Student: The target is acetolactate synthase from Jannaschia, possibly just one domain of it, and the binder is a nanobody.

Target: MIRVAALLLAVATPVVAQETIPSGQALVLWEVMWERIEGGGTQAVLRFIAPGVAREGGTVGPEAALTDLDWLCATHAVPLSRLPAARADSVVITMMDRPVPRGVTDPDATQYFGLYTIENGECSPEDY

Starting design: EVQLVESGGGLVQAGGSLRLSCVASGINANTNYMAWYRQPPGNERDWVATIVLNSPQYADSVKGRFTVSRDNAKNTLYLQMNSLEPEDTATYYCWDLKRDIWGQGTLVTVSS

Modelled complex:
Amino acid sequence: MIRVAALLLAVATPVVAQETIPSGQALVLWEVMWERIEGGGTQAVLRFIAPGVAREGGTVGPEAALTDLDWLCATHAVPLSRLPAARADSVVITMMDRPVPRGVTDPDATQYFGLYTIENGECSPEDY
Amino acid sequence: EVQLVESGGGLVQAGGSLRLSCVASGINANTNYMAWYRQPPGNERDWVATIVLNSPQYADSVKGRFTVSRDNAKNTLYLQMNSLEPEDTATYYCWDLKRDIWGQGTLVTVSS
């Protein structure tokens, strides 16, 4: 019971330290890609649908979205660093208010991106 | 609590095929972040394949012979193993990367 209750609260952990996404918004992992990057590394691209970031009717603004991206890196991308041969050297995390295929422009859609590297189980934001 | 149970292992001749299954059960079970590992007799556990959502990656030693897939409706992870070789003999484990939970393993023996 106690261990199940702790798992239901999701883990109280390091940099983001919360069991739930900081904004409280709903989101769904929608698409994942593995891409070779310049210089020989591999980039994981994790794409989420997050209706809350919509320009119309959404409740999650830019600052909260960026905080959520950091949380998503810690909770969804850091586990990938445990893989020896398949681990990603860097990660792109995307939140979209609606499904937008990669490489397609949708002027009505809202998207937020975060680029990270993962070192010692911690996410470090990168310049784009 | 989420549990993983592998099945489908057995004895097979070289050149043959097997399909392994890993069923995830429990409240909020899913197969979104999964891997297959194998442990050959007397050796360490080796990575075989990973699937995150629907995007697989494979160890070089199994590329083109093994295919990992998922059936969301059944919370089941699969490993289709073709062109089996004696070197593929091992206990095969599924692993949930986010929950850090392992199955009990299923033995595959490939005879010459």
């Amino acid at each position: 019971m106690i261990r199940v209750a702790a798992l239901l609260l999701a883990v109280a952990t390091p940099v983001v330290a919360q069991e739930t996404i900081p904004s409280g918004q709903a989101l769904v992992l929608w698409e994942v890609m593995w891409e070779r990057i310049e210089g020989g590394g591999t980039q994981a691209v994790l794409r989420f649908i997050a209706p809350g970031v919509a320009r119309e009717g959404g409740t999650v603004g830019p600052e909260a979205a960026l905080t959520d991206l950091d949380w998503l890196c810690a909770t969804h991308a850091v586990p990938l660093s445990r893989l020896p041969a398949a681990r990603a050297d860097s990660v792109v995390i995307t939140m979209m208010d609606r499904p937008v295929p990669r490489g397609v422009t949708d002027p009505d859609a809202t998207q937020y991106f975060g680029l990270y590297t993962i070192e010692n189980g911690e996410c470090s934001p990168e310049d784009y | 609590e989420v549990q993983l149970v592998e099945s489908g292992g057995g004895l097979v001749q070289a050149g043959g095929s097997l399909r392994l299954s890993c069923v995830a059960s429990g409240i909020n079970a899913n197969t979104n972040y999964m891997a297959w590992y194998r442990q050959p007799p007397g050796n360490e556990r080796d990575w075989v394949a990973t699937i995150v959502l629907n995007s697989p990656q494979y160890a070089d030693s199994v590329k083109g012979r093994f295919t990992v897939s998922r059936d969301n409706a059944k919370n089941t992870l699969y490993l289709q193993m073709n062109s089996l070789e004696p070197e593929d003999t091992a206990t095969y484990y599924c692993w949930d990367l986010k929950r850090d939970i392992w199955g009990q393993g299923t033995l595959v023996t490939v005879s010459s």

With each chain numbered sequentially, not by an antibody scheme, where is the site?

Tutor: It spans the target's strand residues Leu29 to Trp34 and Leu46, a helical stretch from Thr75 to Arg82, and a loop from Leu83 to Ala86. Nothing here is measured in a lab: the structures and every effect come from computer prediction.

Student: How does Gln57 to Met, in the binder's CDR2, affect affinity?

Tutor: Predicted affinity decreases. Met keeps Gln's contact with the target's Trp34 and adds Ala86, so the contacts don't explain the drop. The starting design stays.

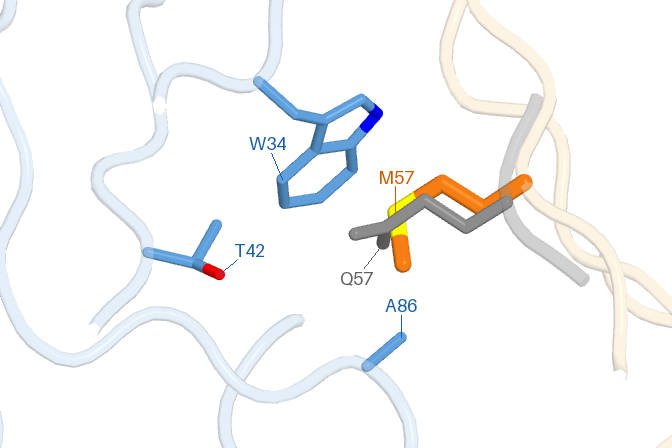
Gln57 to Met near the target's Trp34 and Ala86, with the old side chain gray, the new one orange and target residues blue. Here and below, any dashes link polar atoms that lie close in one sampled model; the discussion ignores those that don't recur across predictions.

Student: Do Tyr33 to Thr in CDR1 and Leu53 to Glu in CDR2 together leave binding unchanged?

Tutor: No, predicted binding falls sharply, and the variant cannot be placed reliably. In the starting design, Tyr33 hydrogen-bonds to the target's His76 and touches Leu29 and Leu80, while Leu53 lies along the strand from Leu29 to Val32. Losing a ring or adding a charge could each disrupt that packing.

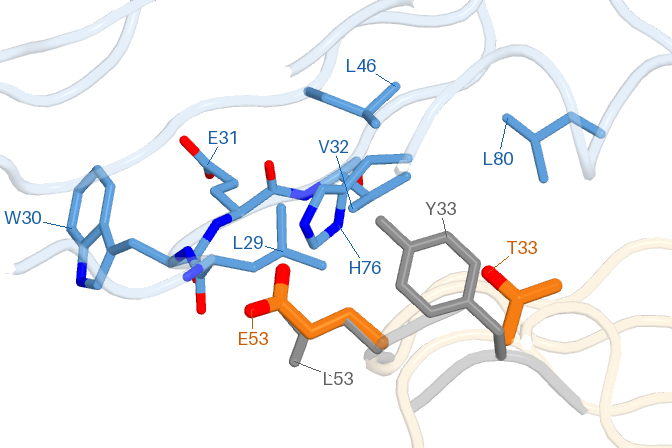
Tyr33 to Thr and Leu53 to Glu, overlaid on the earlier pose near the target's Leu29, Val32 and His76.

Student: Is binding diminished with Thr50 to Val in CDR2 plus Leu97 to Ala in CDR3?

Tutor: No, it is predicted to be enhanced, making this the best design so far. Both positions still touch the target's Leu83, and Val50 adds Pro84. Ala97 keeps the backbone hydrogen bond to Arg82 and gains Pro79. The binder's Tyr33 trades Leu29 for Leu83, and its Ser55 leaves Val32. A smaller residue at 97 may let the helix settle closer, but this variant cannot divide the credit.

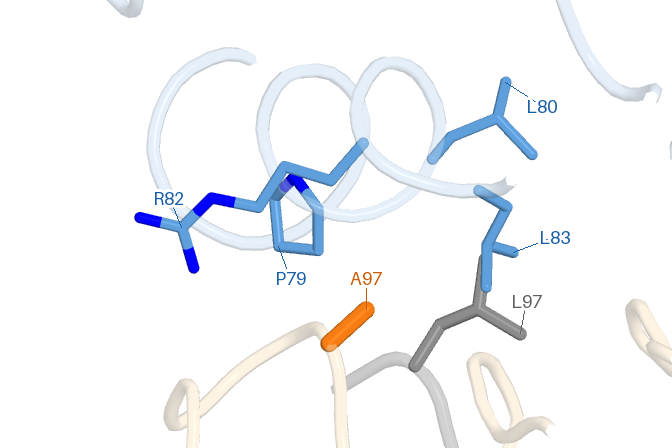
Leu97 to Ala beside the target's Pro79, Arg82 and Leu83.

Student: Building on that, what is the effect of Lys98 to Leu in CDR3?

Tutor: Modelled affinity decreases, so Lys stays. It reaches the target's Thr75 and Pro79, whereas Leu touches only Pro79, and packing thins elsewhere too. Lysine's long, flexible chain probably suits this stretch of helix.

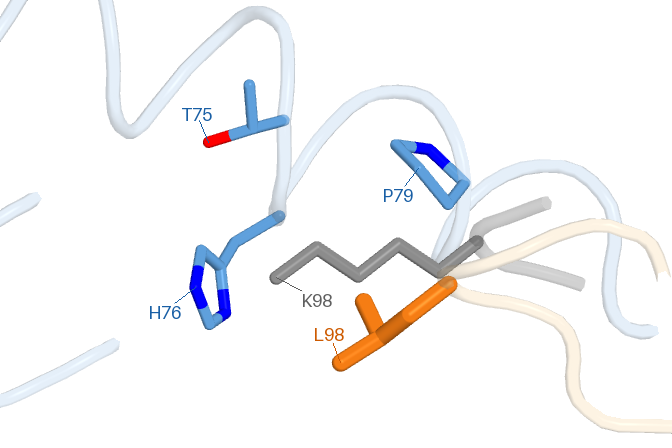
Lys98 to Leu near the target's Thr75, His76 and Pro79.

Student: Does Gln57 to Met, made in this newer background, leave binding unchanged?

Tutor: No, predicted binding goes up, and this becomes the best design so far. Here Gln touches only the target's Ala85, while the nonpolar Met spans Trp34, Ala85 and Ala86. The same substitution hurt earlier, so its value apparently depends on how the rest of the binder sits.

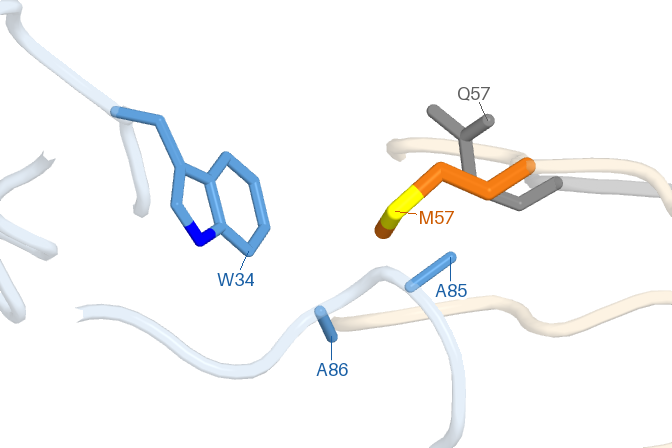
Gln57 to Met among the target's Trp34, Ala85 and Ala86.

Student: Is binding diminished in the Tyr33 to His variant?

Tutor: Yes, greatly, in the prediction. His still hydrogen-bonds to the target's His76 and touches Pro79, but gives up Tyr's contacts with Leu80 and Leu83. That suggests hydrogen bonding cannot replace a larger ring lying against those leucines.

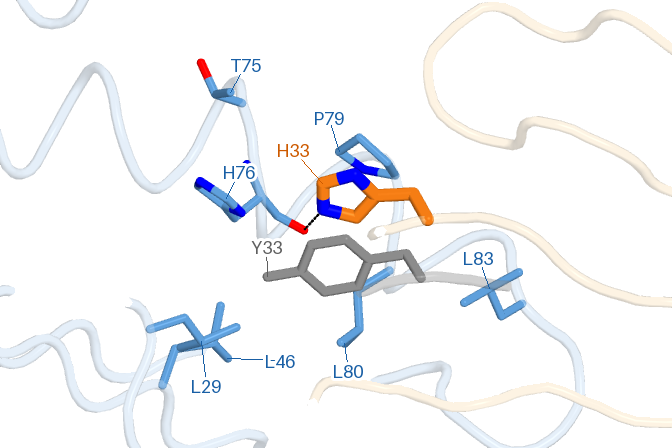
Tyr33 to His near the target's His76, Pro79, Leu80 and Leu83.

Student: How does Ala35 to Gly, in CDR1, affect affinity?

Tutor: Computed affinity decreases. Ala only grazes the target's Leu83, Gly makes no lasting contact, and the binder's Val50 loses Pro84. The methyl group may matter mainly by steadying the binder's own structure.

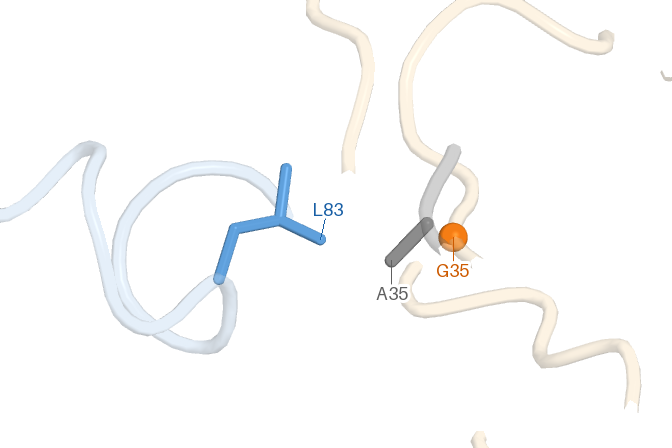
Ala35 to Gly near the target's Leu83.

Student: Does Trp95 to His, in CDR3, leave binding unchanged?

Tutor: Yes, predicted binding is about the same, and Trp is kept. It rests against the target's Arg82 and Leu83, while His holds no consistent contact. The binder's Lys98 and Asp100 pick up contacts with Arg82, which may compensate.

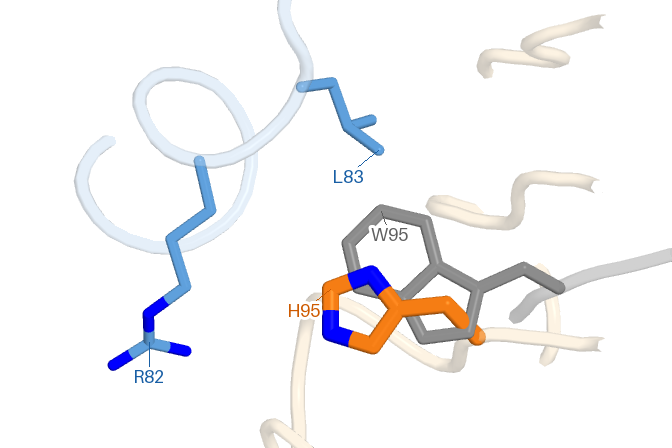
Trp95 to His near the target's Arg82 and Leu83.

Student: Is binding diminished with Tyr33 to Thr plus Asp100 to Ile in CDR3?

Tutor: Yes, it is predicted to be far weaker, with no dependable bound arrangement. Asp100 only brushes the target's Arg82, whereas Tyr33 covers His76, Pro79, Leu80 and Leu83. Losing the ring is the likelier cause, though neither substitution is isolated.

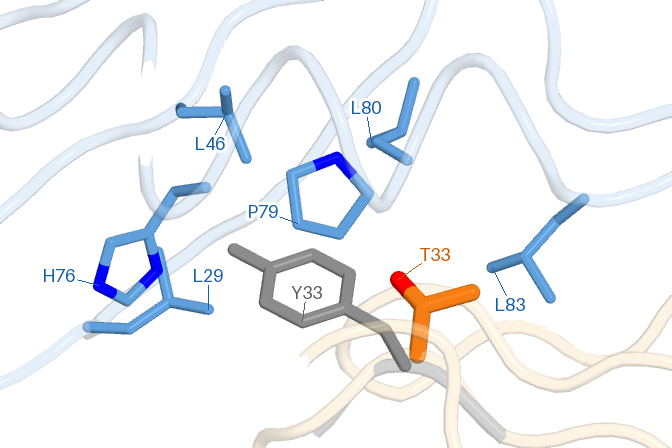
Tyr33 to Thr, overlaid on the earlier pose near the target's His76, Pro79, Leu80 and Leu83.

Student: What does Val52 to Gly, in CDR2, do to affinity?

Tutor: Predicted affinity drops steeply, and the binder's position becomes uncertain. Val nestles against the target's Val32 and Trp34. Gly probably leaves a gap at this hydrophobic patch and may also loosen the loop.

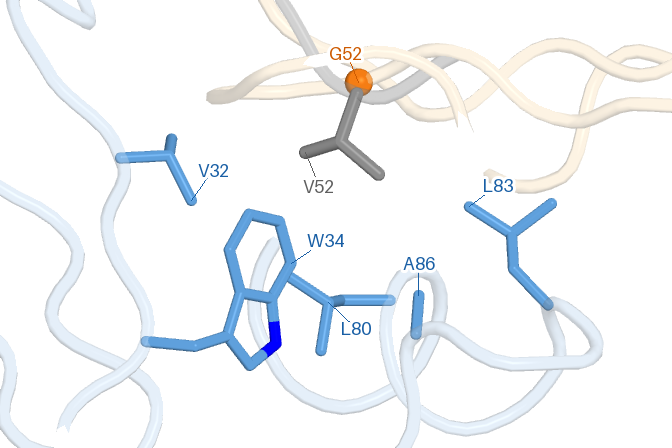
Val52 to Gly, overlaid on the earlier pose near the target's Val32 and Trp34.

Student: Does Leu53 to Phe leave binding unchanged?

Tutor: No, modelled binding goes far down. Phe keeps Leu's contacts with the target's Leu29, Glu31 and Val32 and adds Trp30, though the binder's Asn32 loses Leu29. The contacts hardly explain so large a fall; perhaps the rigid ring fits the strand awkwardly.

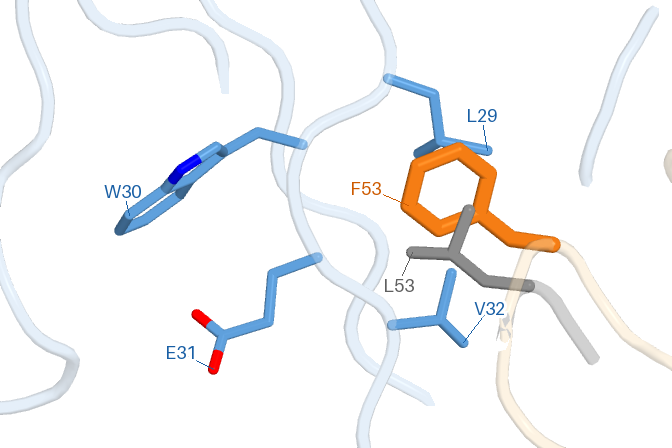
Leu53 to Phe along the target's Leu29, Trp30, Glu31 and Val32.

Student: Is binding diminished in the Tyr33 to Glu variant?

Tutor: Yes, severely, by prediction, and no credible complex emerges. Glu could in principle hydrogen-bond to the target's His76 as Tyr does, but it would bring a charge, and no ring, to the nonpolar Pro79, Leu80 and Leu83.

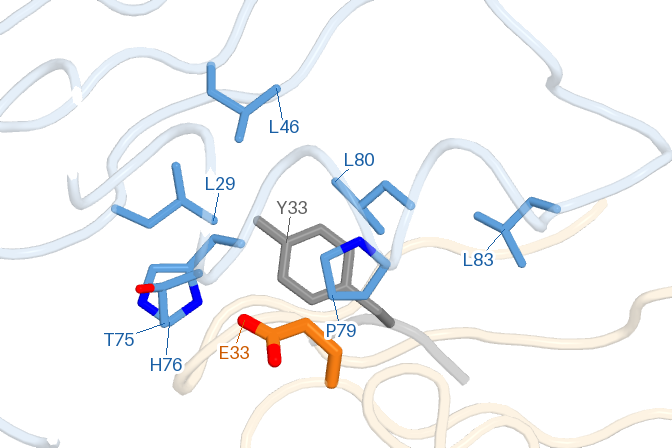
Tyr33 to Glu, overlaid on the earlier pose near the target's His76, Pro79, Leu80 and Leu83.

Student: How does Ser55 to Leu, in CDR2, affect affinity?

Tutor: Computed affinity decreases greatly. Ser sits against the target's Trp34, but Leu meets Leu29 and Val32 instead, while the binder's Asn32 loses Leu29 and its Tyr33 loses Leu83. The extra bulk may shift the binder.

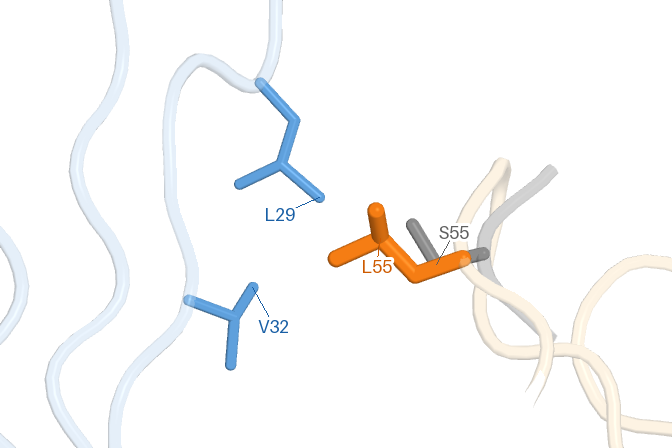
Ser55 to Leu near the target's Leu29 and Val32, with the old binder overlaid on the new pose.

Student: Does Ser55 to Gly leave binding unchanged?

Tutor: No, predicted binding goes down sharply. Gly has no stable contact with the target. Both replacements lose Trp34, which suggests this spot needs a side chain, but a small one.

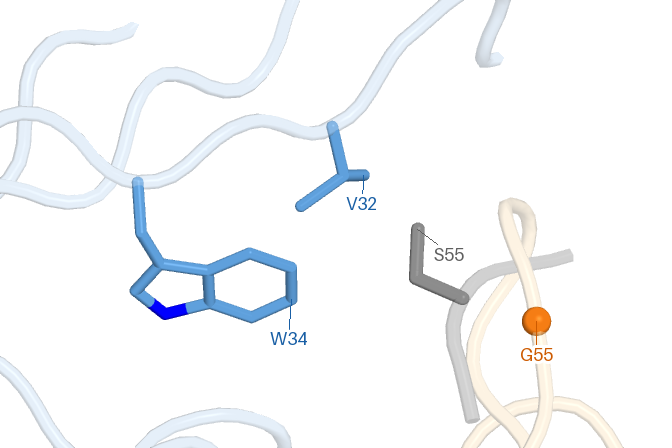
Ser55 to Gly near the target's Val32 and Trp34.

Student: Is binding diminished in the Ala97 to Gly variant?

Tutor: Yes, it is expected to be much weaker. The backbone hydrogen bond to the target's Arg82 survives, but Pro79 and Leu83 lose contact with both this position and the binder's Tyr33. Alanine's methyl group seems to hold that cluster together.

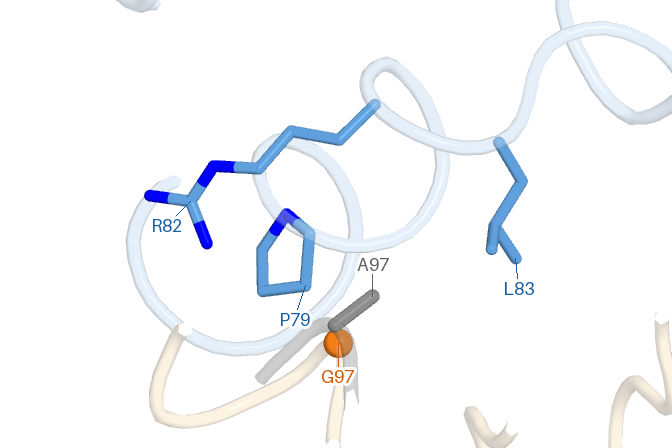
Ala97 to Gly beside the target's Pro79, Arg82 and Leu83.

Student: What is the effect of Val50 to Thr, restoring the original residue?

Tutor: Predicted affinity increases, giving a new best design so far. Val touches the target's Leu83 and Pro84. The similarly shaped Thr keeps Leu83, and its hydroxyl now hydrogen-bonds to the backbone of Pro84. This suggests Leu97 to Ala drove the earlier paired gain, although the background has since changed.

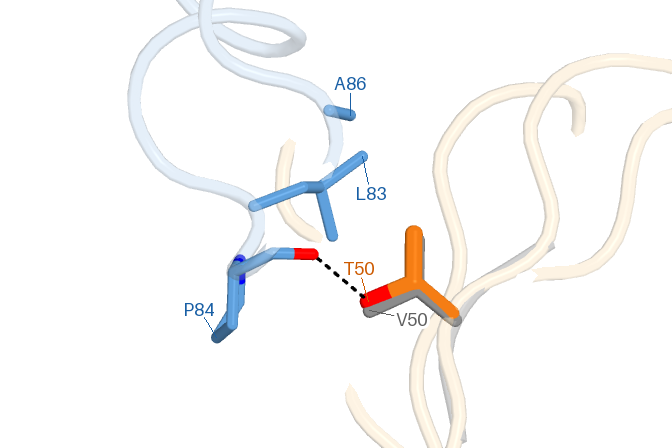
Val50 to Thr beside the target's Leu83 and Pro84.

Student: From there, does Leu53 to Ala leave binding unchanged?

Tutor: No, modelled binding goes down. Ala only skims the target's Leu29 and Val32 and loses Glu31. With Phe also unfavorable, the strand seems to prefer a medium-sized aliphatic side chain.

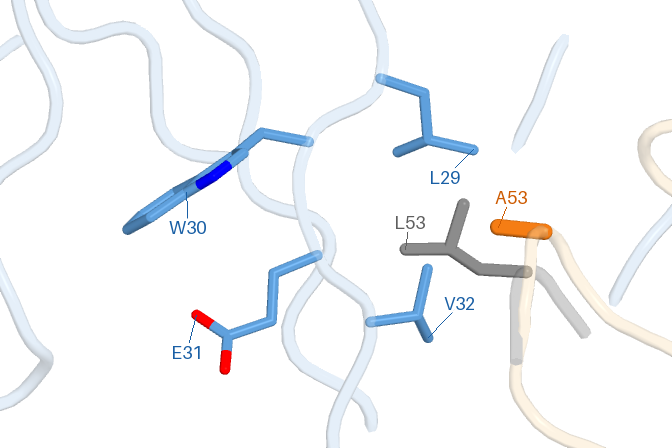
Leu53 to Ala along the target's Leu29, Glu31 and Val32.

Student: Is binding diminished in the Thr50 to Asn variant?

Tutor: Yes, predicted binding is diminished. Asn touches the target's Leu83 but lacks the hydrogen bond to Pro84, and the binder's Asn32, Tyr33 and Ser55 each lose a contact. Polarity alone seems insufficient without threonine's geometry.

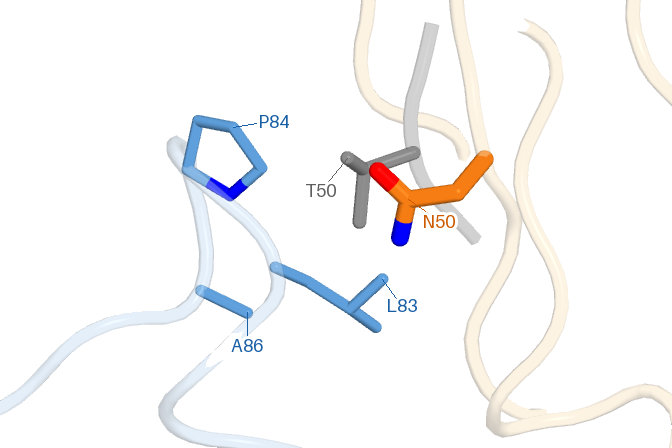
Thr50 to Asn beside the target's Leu83 and Pro84.

Student: Which design is best overall?

Tutor: The one with Thr50 restored, which differs from the start only by Gln57 to Met and Leu97 to Ala. It is predicted to bind far better, with a confidently modelled interface.

Final design: EVQLVESGGGLVQAGGSLRLSCVASGINANTNYMAWYRQPPGNERDWVATIVLNSPMYADSVKGRFTVSRDNAKNTLYLQMNSLEPEDTATYYCWDAKRDIWGQGTLVTVSS

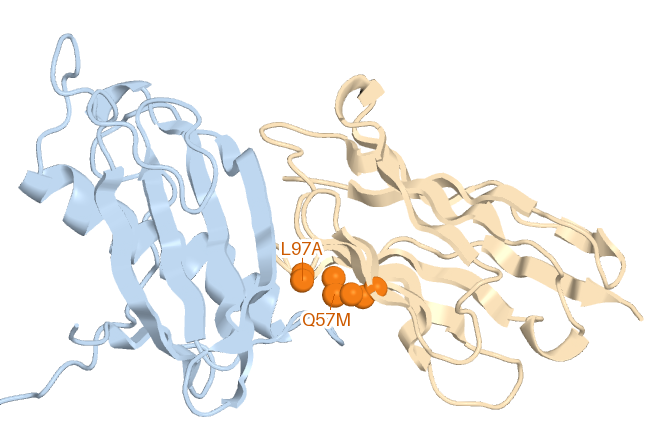
The whole final complex, with the target pale blue, the binder pale orange and the side chains that differ from the start as orange spheres.

Student: So what does this target want from a binder?

Tutor: The predictions favor closely fitted, mostly nonpolar packing with a few well-placed hydrogen bonds. Against the target's helix, they favor the binder's Tyr33 for its ring and its bond to His76, a small Ala97 between Pro79 and Leu83, and a long Lys98. Along the strand, they favor aliphatic Val52 and Leu53 with a small Ser55 at Trp34. At the loop, they favor Thr50 bonding to the Pro84 backbone and, once Ala97 is present, Met57 bridging to Trp34. Position 95 tolerates His.

They disfavor smaller or charged residues at binder position 33, glycine at 35, 52, 55 or 97, Phe or Ala at 53, and bulk at 55. Extra contacts alone do not guarantee better predicted binding.